# A minibinder against a bacterial anti-sigma factor antagonist

The target, a bacterial anti-sigma factor antagonist: MAVFQYSSTKHGGVTVIHIGGSLDAETSPKFDSKIKGEIDKGARKIVCNMAHLDYIASAGLGVLIAANDILSKQGGEIRLSAMNEKIKKIFKLLGFIRLFKLFESDQKAIDSFKGL

The starting design, a 94-residue minibinder: EREKLEEEFAREMEKIREEVKGLSPEEIRENVKEIAKKVKKIVEKYKKKGLADLFDNFGGAFPLPLEAEDGYPMVLFLNPDGSVALSPPVRINQ

Computed backbone of the complex, before any changes:
Amino acid sequence: MAVFQYSSTKHGGVTVIHIGGSLDAETSPKFDSKIKGEIDKGARKIVCNMAHLDYIASAGLGVLIAANDILSKQGGEIRLSAMNEKIKKIFKLLGFIRLFKLFESDQKAIDSFKGL
Amino acid sequence: EREKLEEEFAREMEKIREEVKGLSPEEIRENVKEIAKKVKKIVEKYKKKGLADLFDNFGGAFPLPLEAEDGYPMVLFLNPDGSVALSPPVRINQ
């Protein structure tokens, strides 16, 4: 049984995605399909909540990077929220914090888009 | 001690990022094998120094974010067999 959860909601002009479980080579294609589907439906400002994400491998990082690249060309962006300390350490160590804006909560990430 | 070793590793990766910061995305692609050799050497060094478990977290491929000229974001993926991929583009061939 695959251990990857995905849901999305809208908060005004912001799409809030919740992901959980593990993002690896086996589960990342599902994440890729889901998030690109949001973009195809017009999502531009995306908050990706990572509170329940236990593990992220290079394939999962690749999905985030590719989606953010697509969004940047359309005037949008992915912002991350609620990252646990284990994942945050990995992001900081590798320098991924330079690519993504991190917020402690969905609401703070949503509010960050209001100044744009 | 573990934290200090991680900080040394992060500094070595930052040196790589600084070397490429002024290059265009095309220049980075043209030199990706040379960049990957430097990354591989550093990864192997720190695996031997006690960080092997850190690299196991990536499911085989080591990802290194790079910044091209004008802040253009790229990521280098180093596979265990030594092959390299660079993102973007949208296709990531291993």

The site combined nonpolar target residues, including Leu61, Ile65, Leu93, Leu94 and Phe96, with a polar stretch from Tyr55 to Ser58 and the charges of Lys89 and Arg98. The binder met it with two helices, two strands and a loop. Each variant was made from the best design so far, called the parent. All structures and outcomes here came from computation, not from an assay.

## 1. Positions 17 and 77

Mutating arginine 17 to lysine and phenylalanine 77 to methionine was predicted to weaken binding. In the parent, Arg17 of helix 1 hydrogen-bonded to the target's Leu94 backbone, and Phe77 of strand 2 rested against target Ser58. The variant could not be placed reliably, so its contacts offered no explanation. It was discarded.

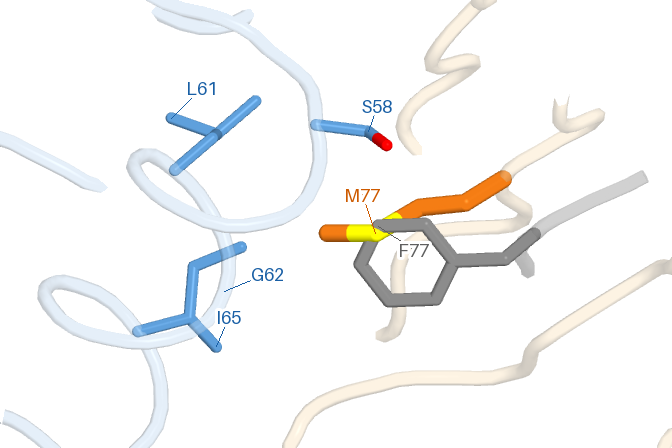
Phenylalanine 77 to methionine near target Ser58, Leu61, Gly62 and Ile65, with the old side chain gray, the new one orange and target residues blue. Only one of the repeated predictions is pictured each time, with dashes for its possible hydrogen bonds; the text goes by what most predictions agree on, which may be fewer bonds.

## 2. Positions 57 and 73

With asparagine 57 to glutamine and proline 73 to alanine, the design became a stronger predicted binder. Gln57, in helix 3, kept a backbone hydrogen bond to target Tyr55, and its longer side chain lay against target Tyr55 and Ile90. Ala73, in strand 2, settled against target Leu99, which proline had only grazed. The binder's Glu67 also gained a salt bridge to target Arg98. Either mutation could have helped, and both were carried forward.

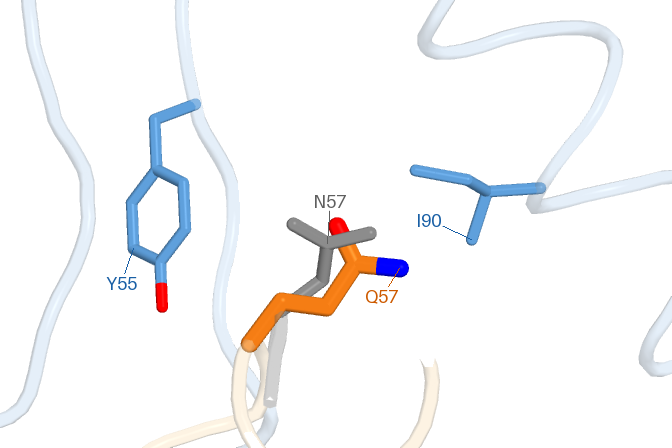
Asparagine 57 to glutamine beside target Tyr55 and Ile90.

## 3. Positions 17 and 57

Arginine 17 to leucine with glutamine 57 to arginine amounted to a neutral change in predicted binding. Leu17 lost the hydrogen bond to target Leu94 but also removed a positive charge near target Arg98, effects that may have offset each other. Arg57 retained the backbone bond to target Tyr55 and the contact with Ile90. The parent stood.

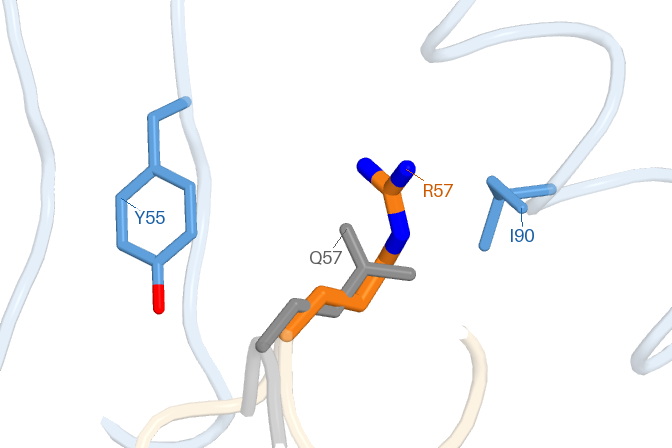
Glutamine 57 to arginine beside target Tyr55 and Ile90.

## 4. Positions 62 and 64

For phenylalanine 62 to glycine with leucine 64 to isoleucine, the prediction was looser binding. Both lay in strand 1. Glycine, lacking a side chain, gave up the ring's contact with target Leu94, while position 64 remained marginal. A backbone bond between binder Phe58 and target Ser58 also disappeared. Lost nonpolar cover was a plausible cause, and the pair was dropped.

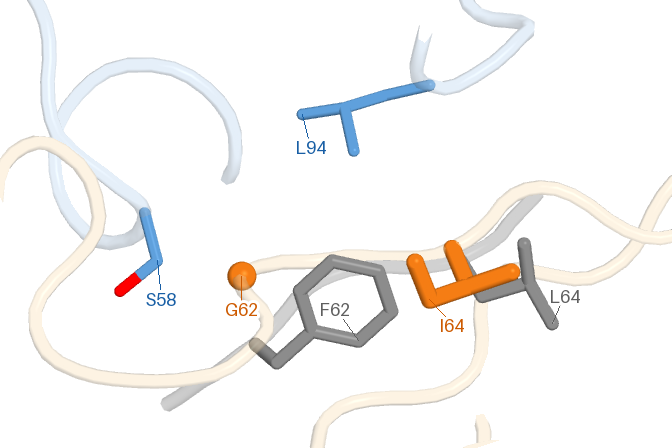
Phenylalanine 62 to glycine and leucine 64 to isoleucine near target Ser58 and Leu94.

## 5. Positions 61 and 94

Introducing alanine 61 to tyrosine and glutamine 94 to aspartate was expected to weaken binding. Tyr61, in a loop, kept its backbone bond to target Ser58 and added side-chain contact, but binder Phe58 lost a backbone bond to that serine, perhaps through crowding. At the binder's tail, Asp94 lost a faint contact with target Lys101. Neither mutation was kept.

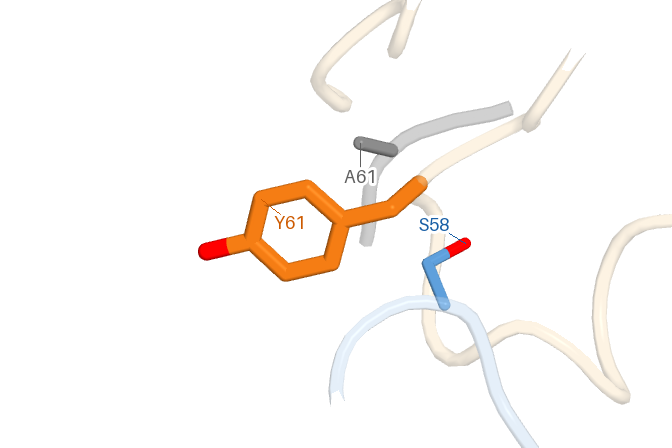
Alanine 61 to tyrosine beside target Ser58.

## 6. Positions 57 and 88

With glutamine 57 to tryptophan and proline 88 to lysine, modelled binding was much like the parent's. The large indole extended to target Lys86 and Ile87 and hydrogen-bonded to the Ile56 backbone. However, binder Phe58 lost a hydrogen bond to target Ser58, and loop residue Lys88 formed no lasting contact with target Asp69 despite their opposite charges. Added contact brought no net gain, and the parent remained.

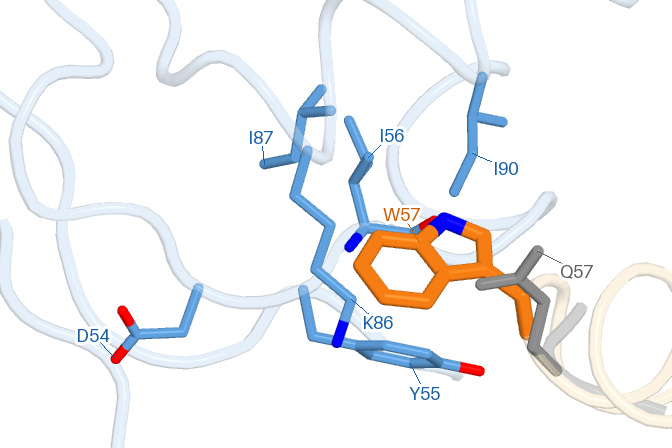
Glutamine 57 to tryptophan among target Asp54, Tyr55, Ile56, Lys86, Ile87 and Ile90.

## 7. Positions 6 and 65

Glutamate 6 to glutamine with proline 65 to valine counted as neutral for predicted binding. Gln6, in helix 1, gave up a salt bridge to target Lys89. Val65, in strand 1, covered the same target residues as proline and, having the amide hydrogen that proline lacks, added a backbone bond to target Leu94. Gain and loss may have cancelled, and the parent was retained.

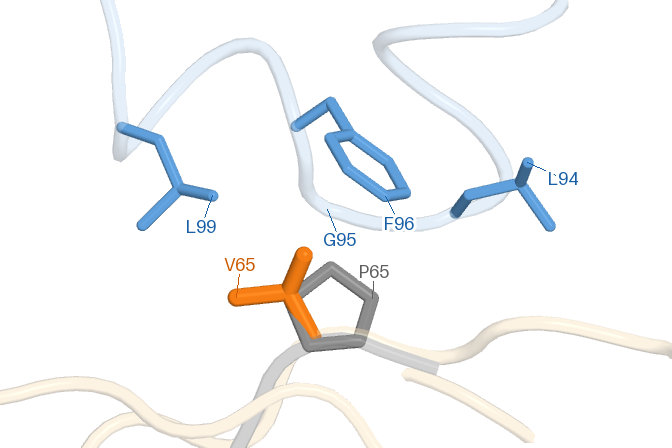
Proline 65 to valine against target Leu94, Gly95, Phe96 and Leu99.

## 8. Positions 54 and 58

The variant with leucine 54 to methionine and phenylalanine 58 to histidine, both in helix 3, was computed to bind more loosely. Met54 still touched target Leu93. Phe58 had bonded to target Ser58 through its backbone and nestled against Leu61, Ile90 and Leu94, whereas His58 met only target Ala25 in a shifted pose. A polar ring probably suited that nonpolar patch poorly. The variant was set aside.

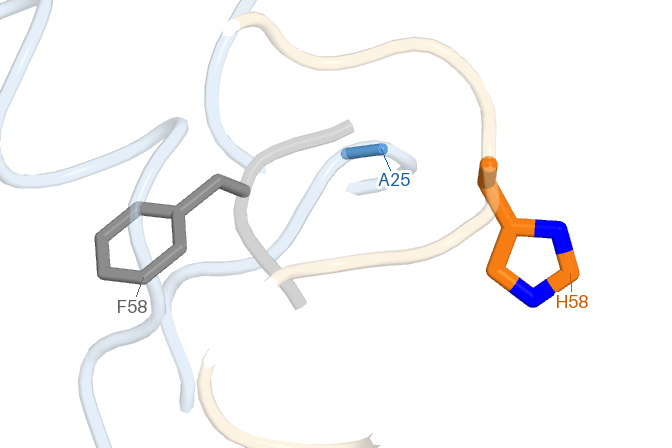
Phenylalanine 58 to histidine near target Ala25, with the old binder laid onto the new pose.

## 9. Positions 58 and 93

Mutating phenylalanine 58 to methionine and asparagine 93 to proline was predicted to tighten binding. Nonpolar but flexible, Met58 preserved the backbone bonds to target Ser58 and the contact with Leu94, exchanging Leu61 and Ile90 for Ala57. In the tail, Pro93 traded a hydrogen bond with target Glu77 for packing against Leu99, Phe100 and Lys101. Both fits were plausible sources of the gain, and this variant became the parent.

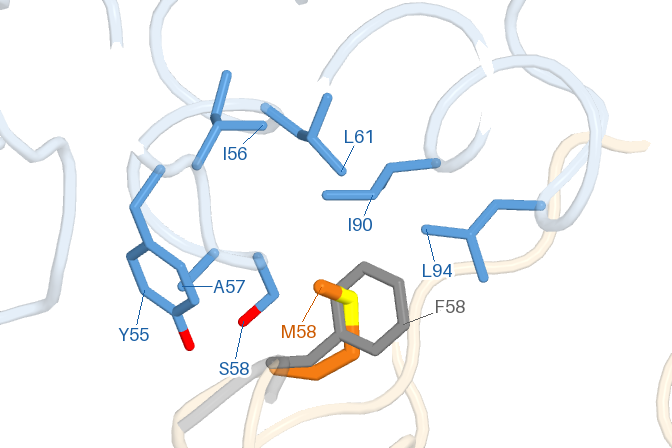
Phenylalanine 58 to methionine among target Tyr55, Ile56, Ala57, Ser58, Leu61, Ile90 and Leu94.

## 10. Positions 61 and 90

With alanine 61 to valine and valine 90 to leucine, the design emerged as a stronger predicted binder. Val61 added contact with target Ser58, as tyrosine had, but without costing the neighbouring backbone bond. Leu90, also in a loop, stayed against target Asp69 and reached the nonpolar Ile65. Modest enlargement apparently filled available space, and both mutations were kept.

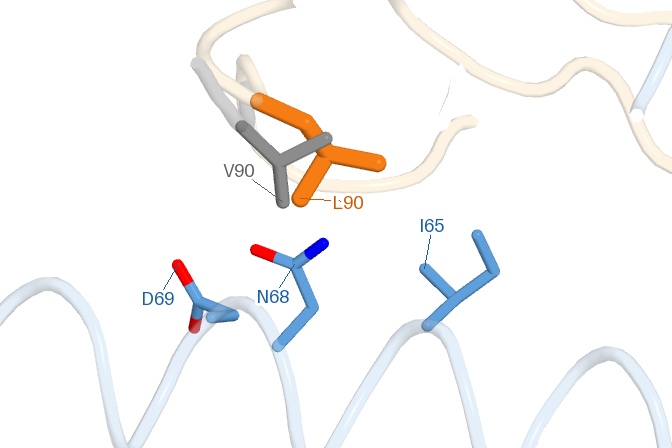
Valine 90 to leucine beside target Ile65, Asn68 and Asp69.

## 11. Positions 3 and 25

Glutamate 3 to glutamine with proline 25 to leucine was an upgrade to predicted binding. Neither position, in helices 1 and 2 respectively, made lasting contact with the target before or after. Elsewhere, binder Phe77 gained contact with target Ile65, and Leu90 moved from target Asp69 to Asn68. Any effect was presumably indirect, and the contacts did not reveal its origin. Both mutations were carried forward.

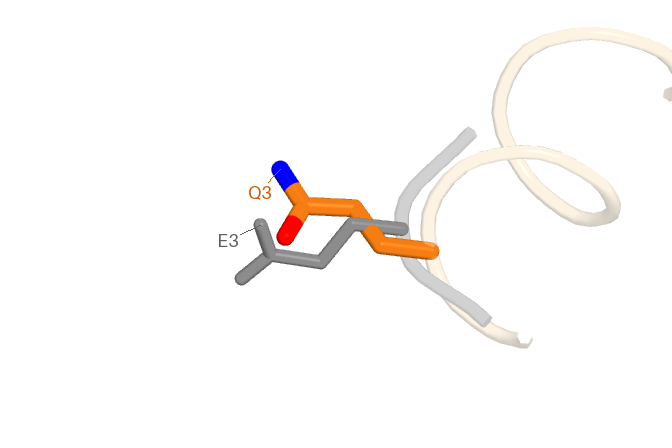
Glutamate 3 to glutamine, with no target residue close enough to be drawn.

## 12. Positions 57 and 75

For glutamine 57 to alanine with valine 75 to leucine, the prediction was far looser binding. Ala57 preserved the contacts with target Tyr55, and Leu75, in strand 2, still met target Ile65 and Phe96. However, binder Phe77, Pro88 and Leu90 lost contacts with target Ile65, Asp69 and Asn68, respectively. The larger leucine may have displaced its neighbours, although the alanine could also have contributed. The parent stood.

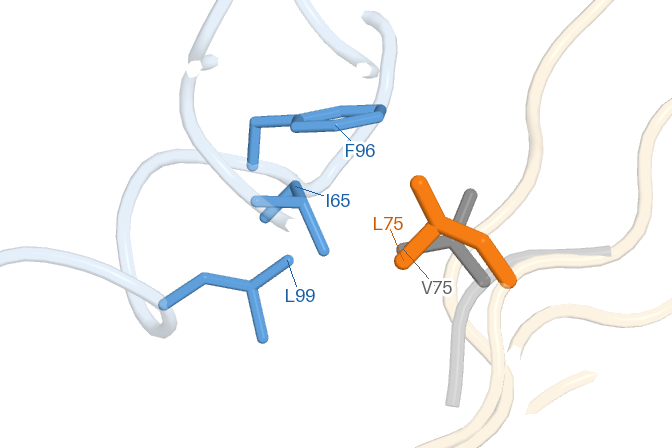
Valine 75 to leucine against target Ile65, Phe96 and Leu99.

## 13. Positions 10 and 75

Introducing alanine 10 to tyrosine and valine 75 to phenylalanine was expected to weaken binding greatly. Tyr10, in helix 1, pressed against target Leu93, which alanine had only brushed, and Phe75 added target Leu99 to its partners. These gains did not explain the decline, though a second setback with a larger residue at 75 suggested limited room. The pair was dropped.

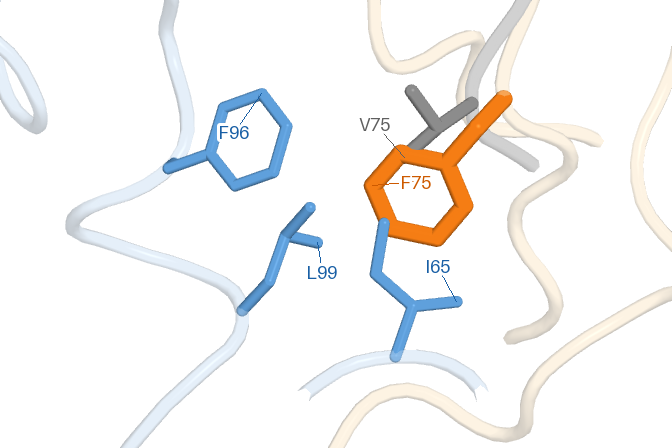
Valine 75 to phenylalanine against target Ile65, Phe96 and Leu99.

## 14. Positions 10 and 63

With alanine 10 to isoleucine and proline 63 to asparagine, the design became a much weaker predicted binder. Ile10 gained contact with target Leu93. In strand 1, Asn63 still touched target Ser58 and Phe96 but lost Leu94. A polar amide was probably a poor substitute for proline's rigid, nonpolar ring, though bulk at position 10 was again suspect. Neither was kept.

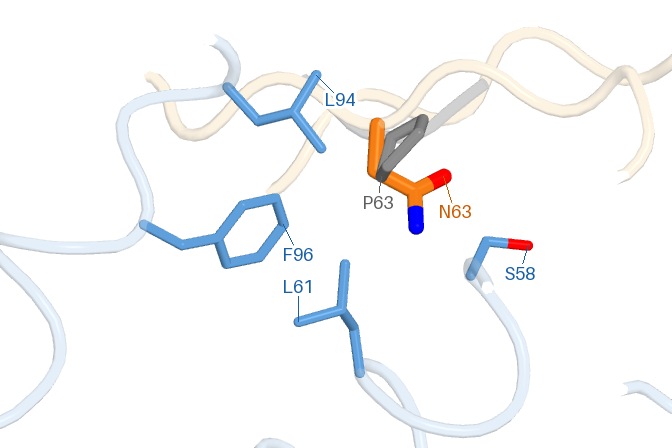
Proline 63 to asparagine near target Ser58, Leu61, Leu94 and Phe96.

## 15. Positions 17 and 67

Arginine 17 to lysine with glutamate 67 to asparagine was a downgrade to predicted binding. Lys17 skimmed target Leu94 and Gly95, as arginine did in this parent. Shorter and uncharged, Asn67 in strand 1 lost the salt bridge to target Arg98, the most evident explanation. The parent remained.

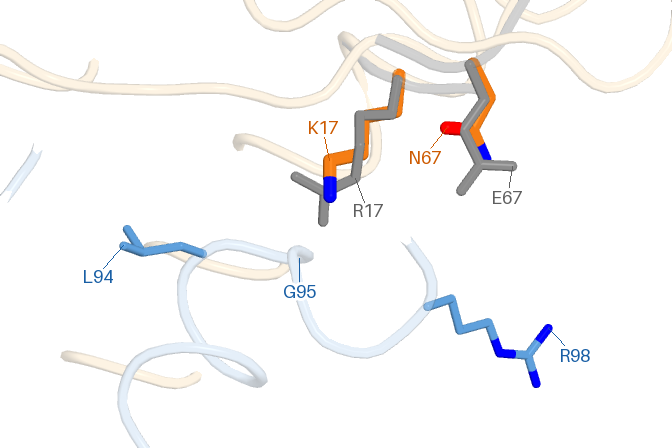
Arginine 17 to lysine and glutamate 67 to asparagine near target Leu94, Gly95 and Arg98.

## 16. Positions 17 and 87

The variant with arginine 17 to leucine and serine 87 to tyrosine was computed to bind far more loosely. Leu17 made no lasting contact. Tyr87, in a loop, lay against target Ile65, which serine had scarcely reached, while binder Phe77 lost that partner and Pro88 lost target Asp69. Since Leu17 had appeared in a neutral variant, crowding by tyrosine seemed the likelier cause. The variant was discarded.

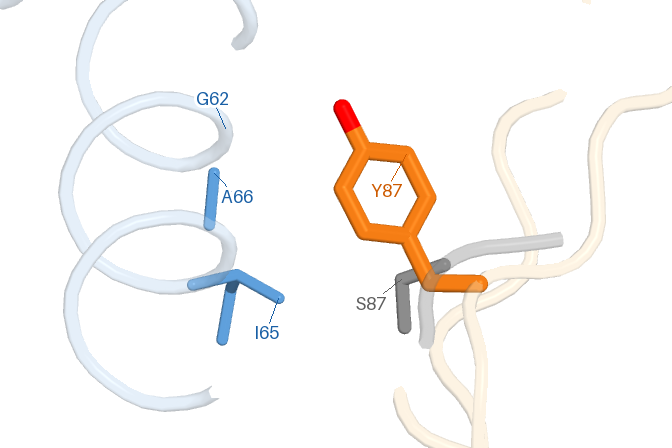
Serine 87 to tyrosine beside target Gly62, Ile65 and Ala66.

## 17. Positions 63 and 93

Mutating proline 63 to lysine and proline 93 to phenylalanine was predicted to weaken binding greatly. Phe93 kept proline's partners and added backbone bonding to target Arg98, but Lys63 only grazed target Gly62 and Phe96. The pose shifted, separating binder Leu54 from target Leu93 and binder Gln57 from target Tyr55. As with asparagine, a polar residue at 63 seemed ill suited to the nonpolar surface. The parent stood.

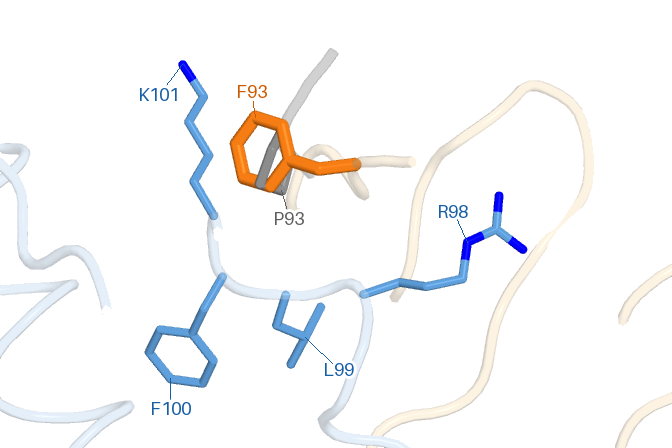
Proline 93 to phenylalanine beside target Arg98, Leu99, Phe100 and Lys101.

## The final design

Variant 11 was the best overall, with the sequence: ERQKLEEEFAREMEKIREEVKGLSLEEIRENVKEIAKKVKKIVEKYKKKGLADLFDQMGGVFPLPLEAEDGYAMVLFLNPDGSVALSPPLRIPQ

It carried Gln3, Leu25, Gln57, Met58, Val61, Ala73, Leu90 and Pro93. Its interface was confidently modelled, and its predicted binding was far better than that of the starting design.

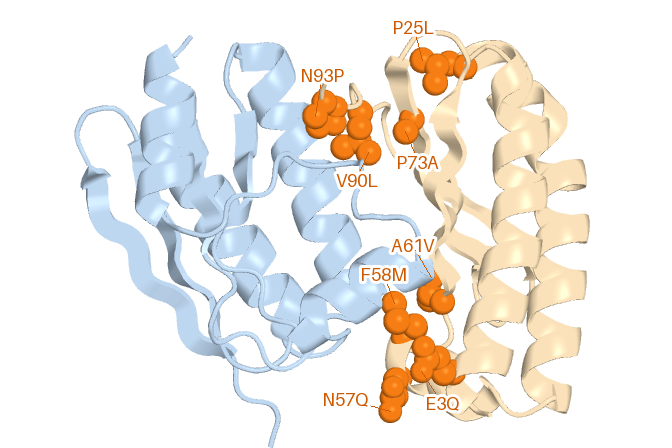
The final complex, with the target pale blue, the binder pale orange and side chains that differ from the start as orange spheres.

## What this target wants from a binder

The predictions favored closely fitted nonpolar side chains: binder Leu54 against target Leu93, Met58 and Phe62 against Leu94, Pro63 and Pro65 against Phe96, and Val75, Phe77 and Leu90 around Ile65. Backbone hydrogen bonds from binder residues 57, 58 and 61 held target Tyr55 and Ser58, with several side chains tolerated at 57. At the edge, the predictions favored an acid at 67 opposite target Arg98 and proline at 93 against target Leu99, Phe100 and Lys101.

They disfavored variants with polar residues at 58 or 63, glycine at 62, no charge at 67, aromatic bulk at 61 or 87, or larger side chains at 10 or 75. Because mutations came in pairs, these assignments remained inferences. Across the series, predicted binding tended to benefit from modest changes in fit more than from added bulk.